The starting design is a helical minibinder of 94 residues that lies against a DUF982 domain-containing protein from Rhizobium, using its second helix, its third helix and the loop between them.

Target sequence: MARQWWNQPITIECRQVGRYVTINSTERAFHYMLQEWVGEETGEIFEAAKQALLDAREGNVSVDDARSAFLAAAQEAGIFFFKPS

Starting binder sequence: GIIRILRRIARDLRRLLRRVRRRLRRRGLSRRQRNQLRQIEGLIEDALDYIYNVIDGIEAGTFPPELRGPAAEFARGQLRRISRKFRRFLRRNP

Co-folded model of the target and the binder:
């Protein structure tokens, strides 16, 4: 619930050139992985990030840990993103 | 309060979006110029979506109060960054 919002949003590129999405919650991160992911949608890091996001919604993993797992997957996939300040 | 601030930023972004879209309707744009304007347009659309998502969370009572300030700060930063990018485009492409 309250722990689903991210205190540091991430602006990340989408499949369509010139399109971006700002991810400020676990739900938005999960949706992005399903709908806009530009990298490989297989592999341990990708699947671990999906599971971490689901686990965070259930309260089994911290929001910060889920966010970190998401960023690790994006970085491995070579997806351009930037964080605030 | 904070929703008023966010709505003001969104209004400024919508004005900027209209300016960008007006420039996109020009004839004679190169492919590079069009791509740069589309990128700016996409950043504005994302910033607006973010702001409305935050407002929705606040109105639904699900957005943490301690994140309201950081959210407004982020929105202001996006408006400034995107405005700067568009001004640079205009200087380089009179």
């Amino acid at each position: 619930m309250a722990r689903q919002w991210w205190n540091q949003p991430i602006t990340i590129e989408c499949r369509q050139v010139g399109r971006y999405v700002t991810i400020n919650s676990t739900e938005r991160a999960f949706h992005y992985m399903l709908q806009e992911w530009v990298g490989e949608e297989t592999g341990e890091i990708f699947e671990a990030a999906k599971q971490a996001l689901l686990d965070a919604r259930e309260g089994n993993v911290s929001v910060d840990d889920a966010r970190s797992a998401f960023l690790a997957a994006a970085q491995e996939a070579g997806i351009f993103f930037f964080k605030p300040s | 309060g904070i929703i008023r601030i966010l709505r003001r930023i969104a209004r400024d972004l919508r004005r900027l979006l209209r300016r960008v879209r007006r420039r996109l309707r020009r004839r004679g744009l190169s492919r590079r110029q069009r791509n740069q304007l589309r990128q700016i347009e996409g950043l504005i659309e994302d910033a607006l979506d973010y702001i409305y998502n935050v407002i929705d969370g606040i109105e639904a009572g699900t957005f943490p109060p301690e994140l309201r300030g950081p959210a407004a700060e982020f929105a202001r930063g996006q408006l400034r960054r995107i405005s700067r990018k568009f001004r640079r485009f205009l200087r380089r492409n009179p």

Helix 2 runs along the target strand that carries Tyr20, Val21 and Thr22, with binder Asp46 at the middle of the contact. The binder's loop and the beginning of helix 3 gather around target Trp5, and further along helix 3, Phe74 rests against target Pro9, Thr22 and Pro84. All structures and effects described here come from a structure prediction model, so real binding may differ. Every mutation is in the binder, and each mutant is built on and compared with the running best, initially the starting design.

The first mutant changes Asp46 to Asn. The aspartate lies against target Tyr20, Val21 and Thr22, hydrogen bonding to both the backbone and the side chain of that threonine. Predicted affinity falls, and the binder can no longer be placed reliably. Asparagine is nearly the same shape but exchanges a charged oxygen for an amide nitrogen, which may weaken hydrogen bonds that this interface depends on.

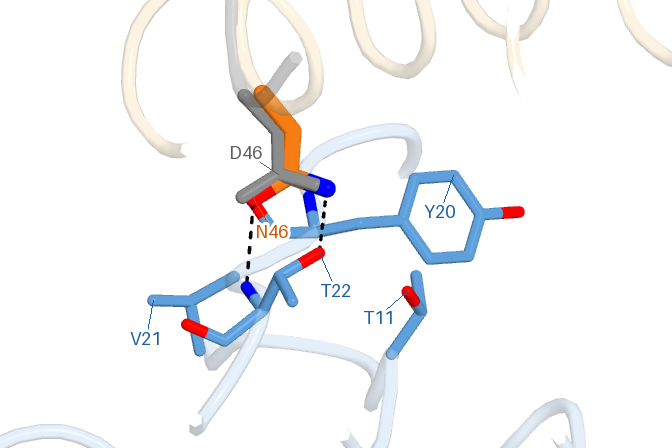
Binder Asp46 to Asn, with the old side chain in gray, the new one in orange, and target Thr11, Tyr20, Val21 and Thr22 in blue. Each close-up shows one of several predicted models, with close polar atoms joined by dashes; only those that persist from model to model count as bonds in the text.

One turn along helix 2, Asp49 to Gly replaces a residue that forms a salt bridge with target Arg28. The mutant underperforms in silico, and its position on the target is uncertain. Losing the charge pair is a plausible cause, though glycine could also loosen the helix.

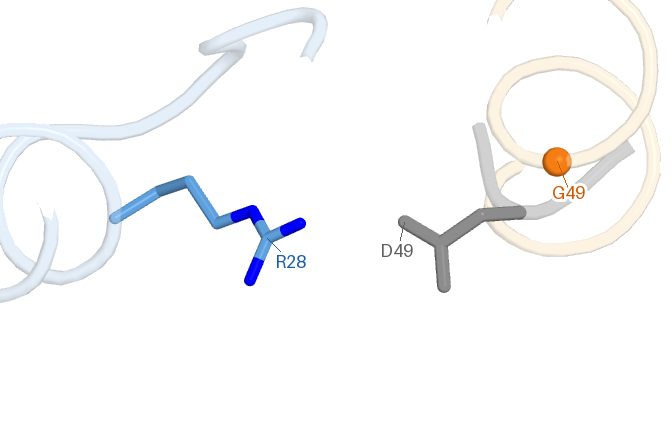
Binder Asp49 to Gly, beside target Arg28.

In the loop, Thr62 to Arg alters a residue whose backbone hydrogen bonds to target Trp5. This is computed to be strongly unfavorable, with no dependable binding arrangement. A backbone bond does not in itself need threonine, so the cause may be a changed loop shape or added positive charge near the target's arginines.

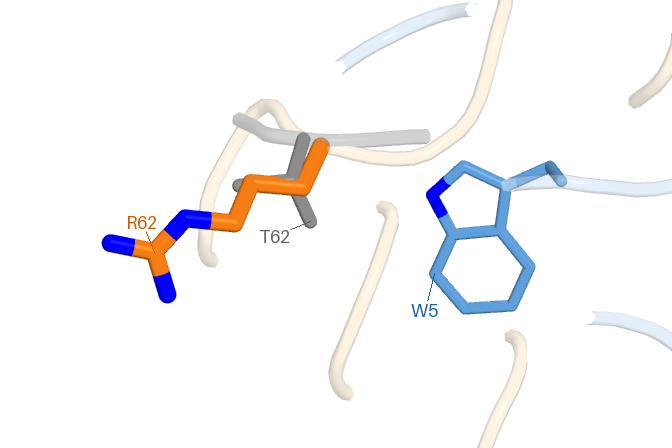
Binder Thr62 to Arg near target Trp5, with the mutant overlaid on the earlier design's pose.

The next mutant combines Leu43 to Val, Asp49 to Glu and Leu67 to Phe. Leu43 contacts target Tyr20, Asp49 pairs with target Arg28, and Leu67, in helix 3, touches target Trp5 and Asn7. Together they lower predicted affinity and leave the docking unresolved. Each keeps its chemical class while changing size, which suggests a problem of fit, but no single mutation can be blamed.

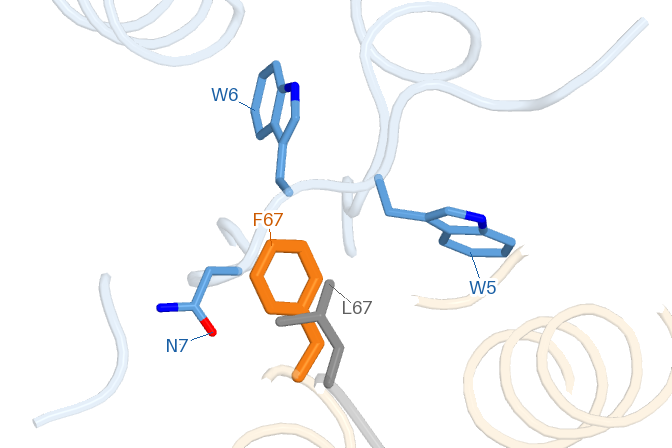
Binder Leu67 to Phe, with target Trp5, Trp6 and Asn7.

Asn53 to His changes a helix 2 residue that leans on target Trp5 and hydrogen bonds to target Asn24. Predicted affinity falls sharply, and no well-defined complex emerges. The bulkier, more rigid imidazole may be unable to reproduce the amide's polar contact.

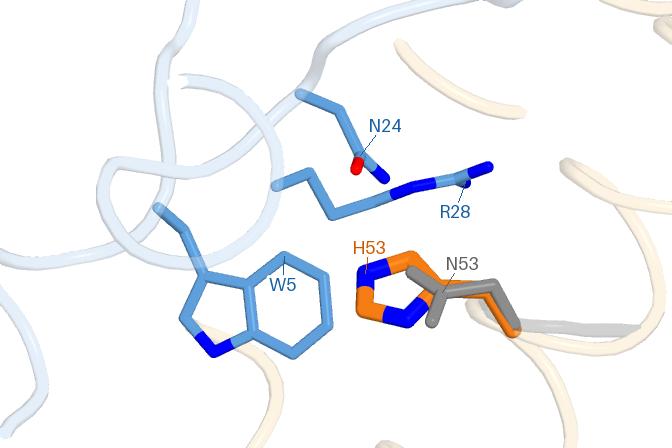
Binder Asn53 to His, superimposed on the earlier pose, with target Trp5, Asn24 and Arg28.

Gly57 to Phe puts a side chain near the end of helix 2, where the glycine only grazes target Trp5. In silico, the mutant underperforms by a wide margin and has no trustworthy placement. Although aromatic rings often pair well with tryptophan, a large nonpolar group seems poorly suited to this spot.

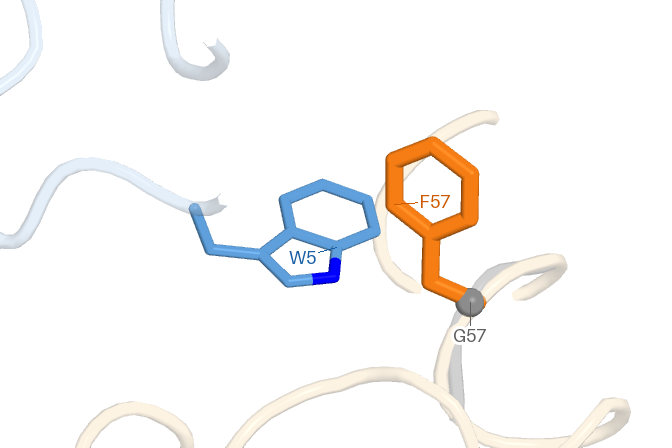
Binder Gly57 to Phe, overlaid on the earlier pose beside target Trp5.

Pro64 to Asn, Leu67 to Phe and Phe74 to Pro come together. The first two original residues contact target Trp5, Leu67 also reaches target Asn7, and Phe74 covers target Pro9, Thr22 and Pro84. The combination is computed to be highly unfavorable, and its binding geometry is uncertain. Proline within helix 3 could distort the backbone while removing a broad aromatic contact, but its effect cannot be separated from the other two.

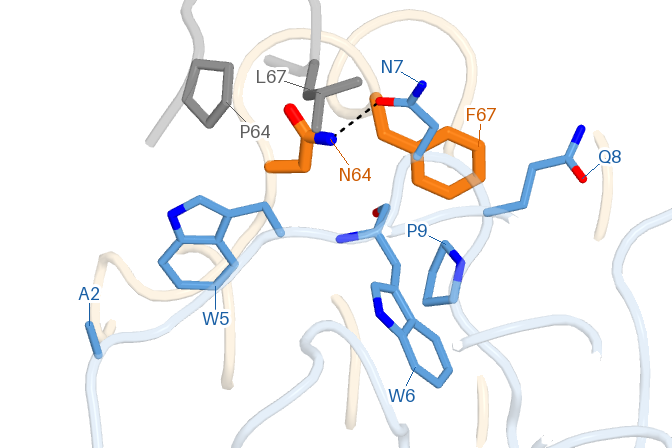
Binder Leu67 to Phe and Pro64 to Asn, with target Ala2 and the stretch from Trp5 to Pro9.

Asp46 to Leu returns to the residue that sits on the target strand and hydrogen bonds to its Thr22. There is a large fall in predicted affinity, with no reliable docking. Leucine's side chain cannot hydrogen bond at all, which probably explains why it costs more than asparagine does.

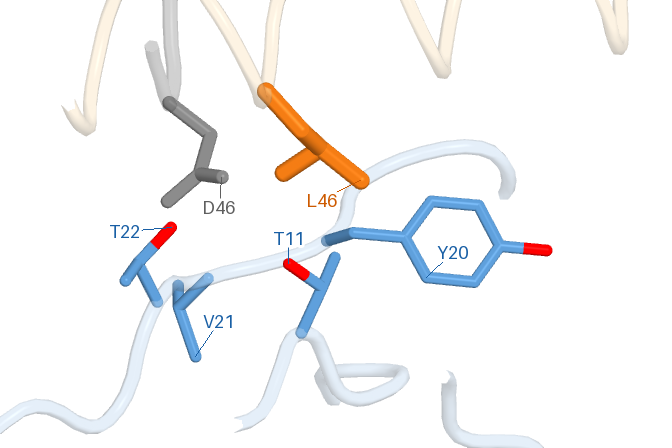
Binder Asp46 to Leu, facing target Thr11, Tyr20, Val21 and Thr22.

Leu43 to Lys exchanges the helix 2 side chain that rests on target Tyr20. This mutant badly underperforms in silico, and the model cannot settle where it sits. The likely difficulty is a charged group, costly to strip of water, in place of a nonpolar contact with the ring.

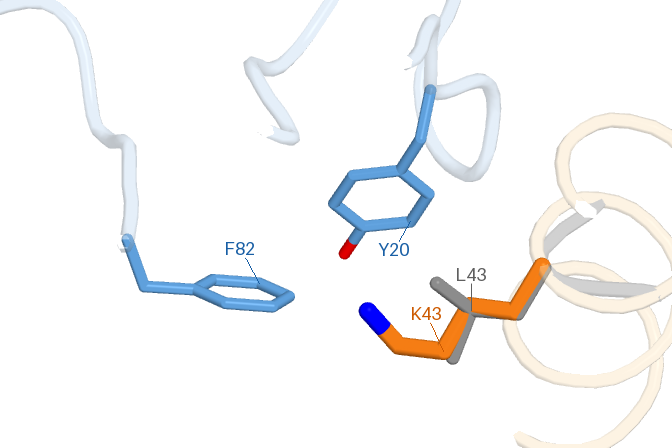
Binder Leu43 to Lys, superimposed on the earlier pose, with target Tyr20 and Phe82.

Next door, Gly42 to Leu enlarges a position that only brushes target Gly18. Predicted affinity is essentially unchanged, and the mutation is not kept. The leucine reaches target Arg19 and binder Gln39 meets target Gly18, but Gln39 loses its hydrogen bond to target Tyr20 and binder Leu67 leaves target Trp5. The gains and losses may simply cancel.

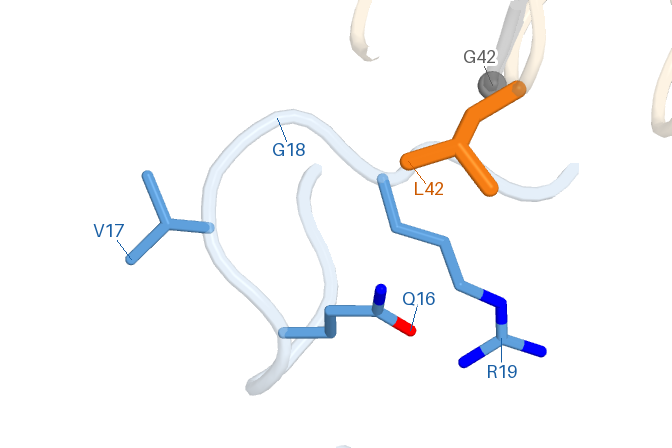
Binder Gly42 to Leu, with target Gln16, Val17, Gly18 and Arg19.

Tyr50 to Arg replaces a helix 2 ring that spans target Pro9, Thr22 and Asn24. The change is computed to be very unfavorable and gives no convincing complex. A flexible cation is presumably a poor substitute for the flat ring, particularly with target Arg28 in the vicinity.

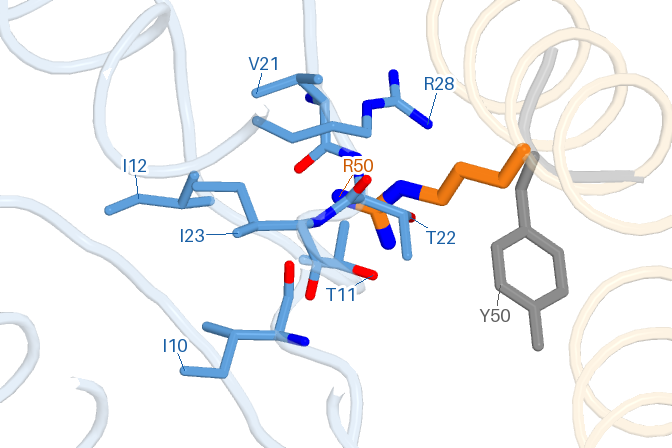
Binder Tyr50 to Arg, overlaid on the earlier pose, with target residues including Thr11, Val21, Thr22 and Arg28.

Gly57 to Met revisits the glycine at the edge of target Trp5. Predicted affinity drops steeply, and the binder's placement is again doubtful. Since flexible methionine fares like phenylalanine, ring rigidity alone is an unlikely explanation; what the two share is nonpolar bulk.

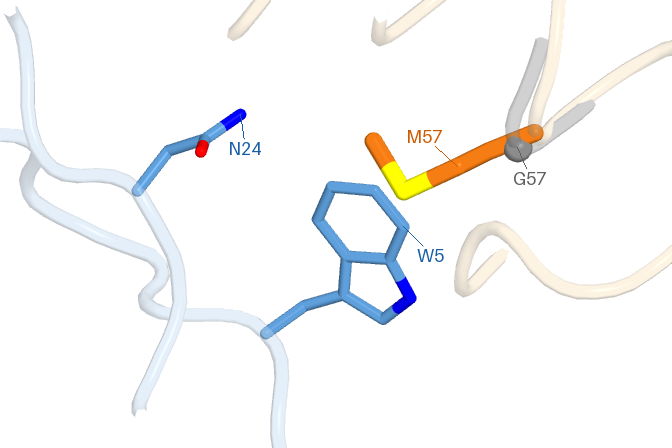
Binder Gly57 to Met, superimposed on the earlier pose, with target Trp5 and Asn24.

On helix 3, Arg81 to Tyr changes a residue that makes only glancing contact with target Phe82. The mutant outperforms the starting design in silico and becomes the running best. The tyrosine settles against target Phe82, while binder Gln78 gains a hydrogen bond to target Thr11 and a contact with target Pro84. Pairing the aromatic rings probably helps seat this part of helix 3.

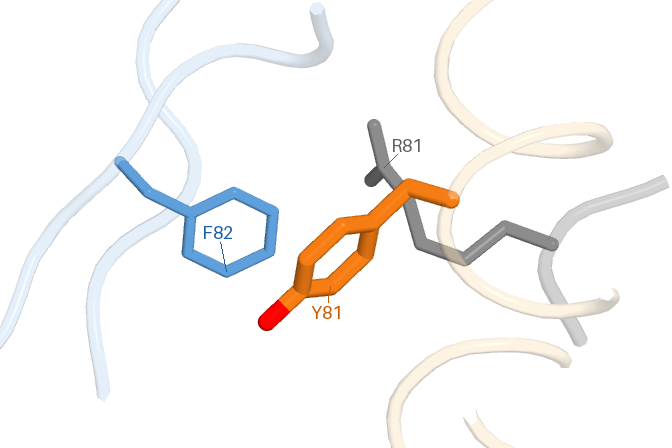
Binder Arg81 to Tyr, beside target Phe82.

With Tyr81 in place, the next mutation is Gly57 to Glu, at a glycine that now has no consistent target contact. Predicted affinity rises, and the mutation is carried forward. The glutamate forms a salt bridge with target Arg3 and lies against target Trp5, although binder Tyr50 loses target Pro9 and binder Asn53 loses target Trp5 and Asn24. Glutamate is similar in length to methionine, so its charge is the likely advantage, with the caveat that the nonpolar residues were tested without Tyr81.

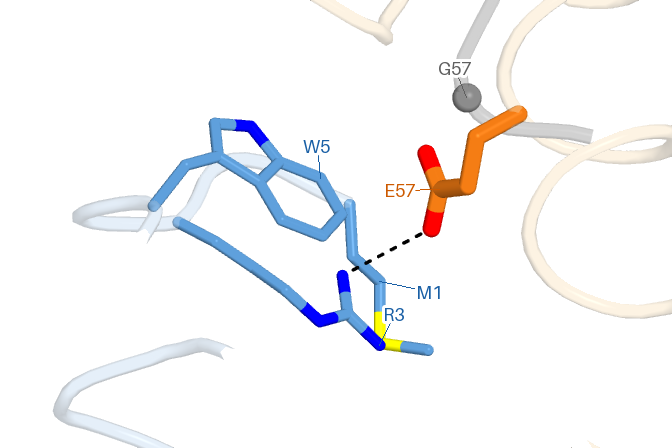
Binder Gly57 to Glu, with target Met1, Arg3 and Trp5.

Glu57 to Val, Phe63 to Tyr and Phe74 to Trp are then made together. Glu57 engages target Arg3 and Trp5, Phe63 in the loop also touches that tryptophan, and Phe74 meets target Pro9, Thr22 and Pro84. The set is computed to be strongly unfavorable. All three replacements keep the nonpolar contacts, and binder Tyr50 regains target Pro9, but the salt bridge is gone. That loss fits the other results at position 57, though the two enlarged rings may also contribute.

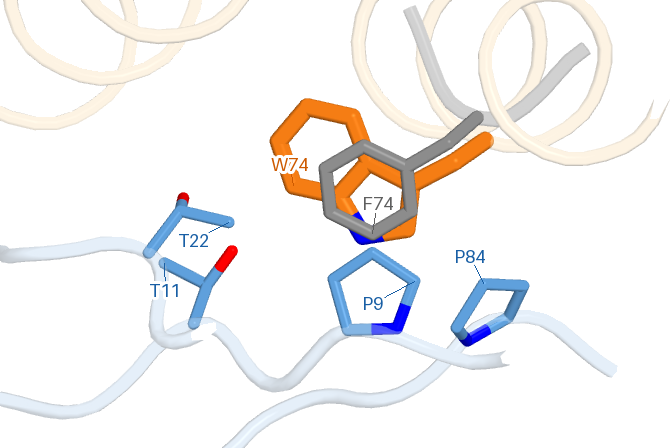
Binder Phe74 to Trp, among target Pro9, Thr11, Thr22 and Pro84.

Another mutant combines Gln39 to Ser and Asn53 to Glu in helix 2 with Gly77 to Ala in helix 3. In the running best, Gln39 only skims target Gly18 and Tyr20, Asn53 hardly reaches target Arg28, and Gly77 just brushes target Pro84. Predicted affinity rises greatly, and all three join the running best. Ser39 hydrogen bonds to target Tyr20, Glu53 forms salt bridges with target Arg3 and Arg28, and Ala77 rests on target Pro84.

The neighbors adjust too. Binder Phe74 adds target Ile10 and Phe82, binder Gln78 trades its contact with target Pro84 for a hydrogen bond to target Thr22, and binder Leu43 loses a contact with target Phe82. An acid between two arginines, a short hydrogen-bonding side chain and a helix-favoring methyl group are all plausible benefits, but this mutant cannot apportion the credit.

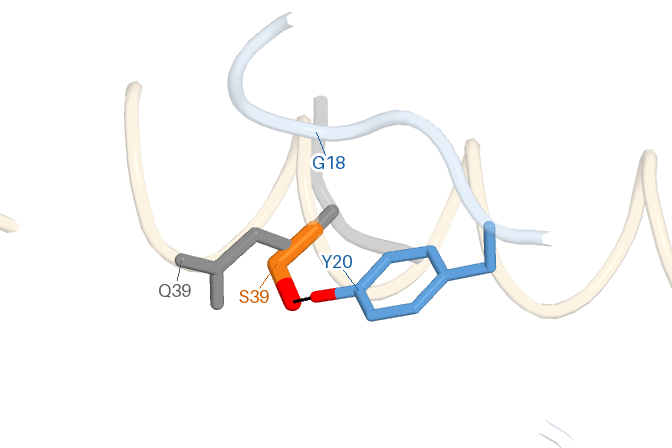
Binder Gln39 to Ser, with target Gly18 and Tyr20.

Tyr50 to Thr replaces the ring that, in this running best, touches target Pro9, Thr22 and Asn24. The mutant underperforms in silico, and threonine retains only target Thr22. Elsewhere, binder Phe74 loses target Ile10 and Phe82, binder Gln78 shifts from target Thr22 back to Pro84, binder Leu43 regains target Phe82, and binder Arg84 hydrogen bonds to the backbone of target Ser85. The gains apparently do not make up for the surface that the tyrosine covers.

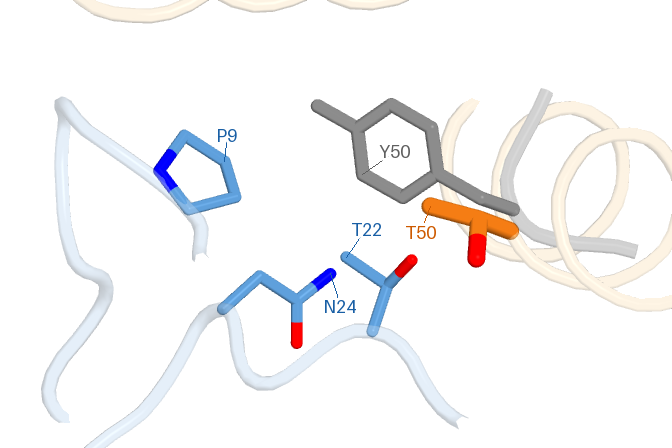
Binder Tyr50 to Thr, with target Pro9, Thr22 and Asn24.

Asp46 to Asn now recurs, with the aspartate still lying along target Tyr20 to Thr22 and hydrogen bonding to the threonine. This time the mutation is computed to be about neutral, and Asp46 stays. Asparagine preserves those contacts and adds a hydrogen bond to target Thr11. Binder Gln78 gains target Phe82 but loses its bond to target Thr22, while binder Tyr50 and Glu57 lose target Asn24 and Trp5, respectively. Perhaps an interface with more support elsewhere can absorb a change that the starting design cannot.

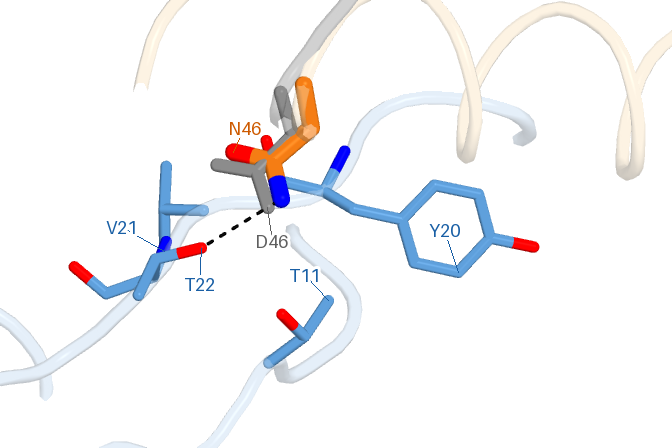
Binder Asp46 to Asn, against target Thr11, Tyr20, Val21 and Thr22.

Thr62 to Phe alters the loop residue that by now only grazes target Trp5. Predicted affinity holds about level, and the running best is unchanged. The phenylalanine makes equally little contact. Bulk thus seems tolerable here, hinting that arginine's problem is its charge, although the two mutants have different backgrounds.

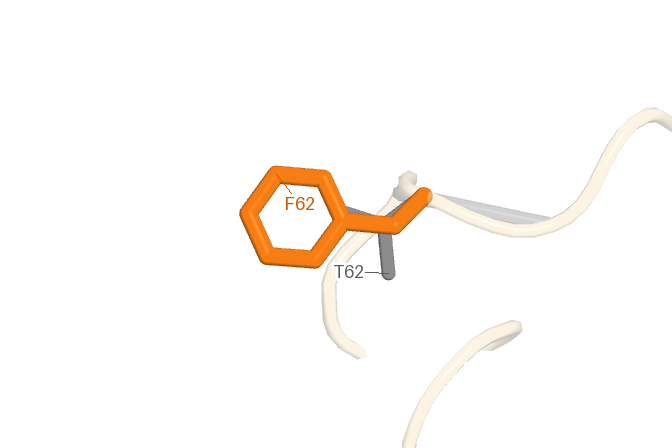
Binder Thr62 to Phe, with no target residue near enough to be drawn.

The best design overall carries Gln39 to Ser, Asn53 to Glu, Gly57 to Glu, Gly77 to Ala and Arg81 to Tyr. It far outperforms the starting design in silico, and its interface is predicted with confidence.

Final binder sequence: GIIRILRRIARDLRRLLRRVRRRLRRRGLSRRQRNQLRSIEGLIEDALDYIYEVIDEIEAGTFPPELRGPAAEFARAQLRYISRKFRRFLRRNP

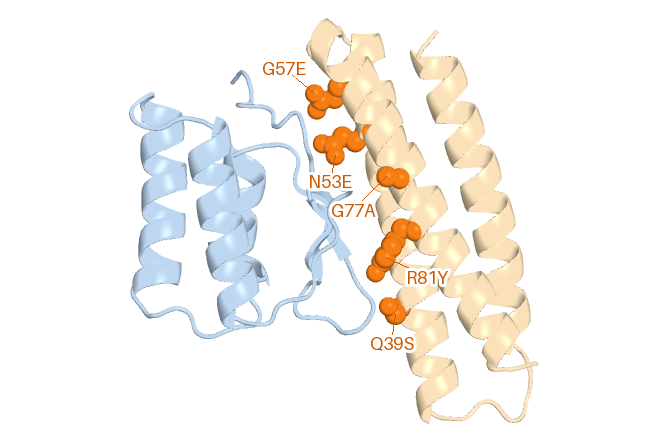
The whole final complex, with the target in pale blue, the binder in pale orange and the side chains that differ from the start as orange spheres.

Against this target, the predictions favor a binder whose helix 2 presents acids to target Arg3 and Arg28. Glutamate at binder position 57 has support from a single mutation, while glutamate at 53 is supported only alongside Ser39 and Ala77. Along the target strand, they favor a hydrogen-bonding residue at binder position 46, aspartate or, in the improved interface, asparagine, flanked by nonpolar Leu43 and the broad ring of Tyr50, with Ser39 bonding to target Tyr20.

The rest of the modelled interface is mostly nonpolar. Binder Phe63, Pro64 and Leu67 surround target Trp5, while binder Phe74, Ala77 and Tyr81 cover the patch formed by target Pro9, Phe80, Phe82 and Pro84, and binder Gln78 hydrogen bonds to target Thr11 and Thr22. The predictions argue against positive charge at binder positions 43, 50 and 62, nonpolar side chains at 46 and 57, glycine at 49, histidine at 53, and trading the ring at 50 for a small side chain.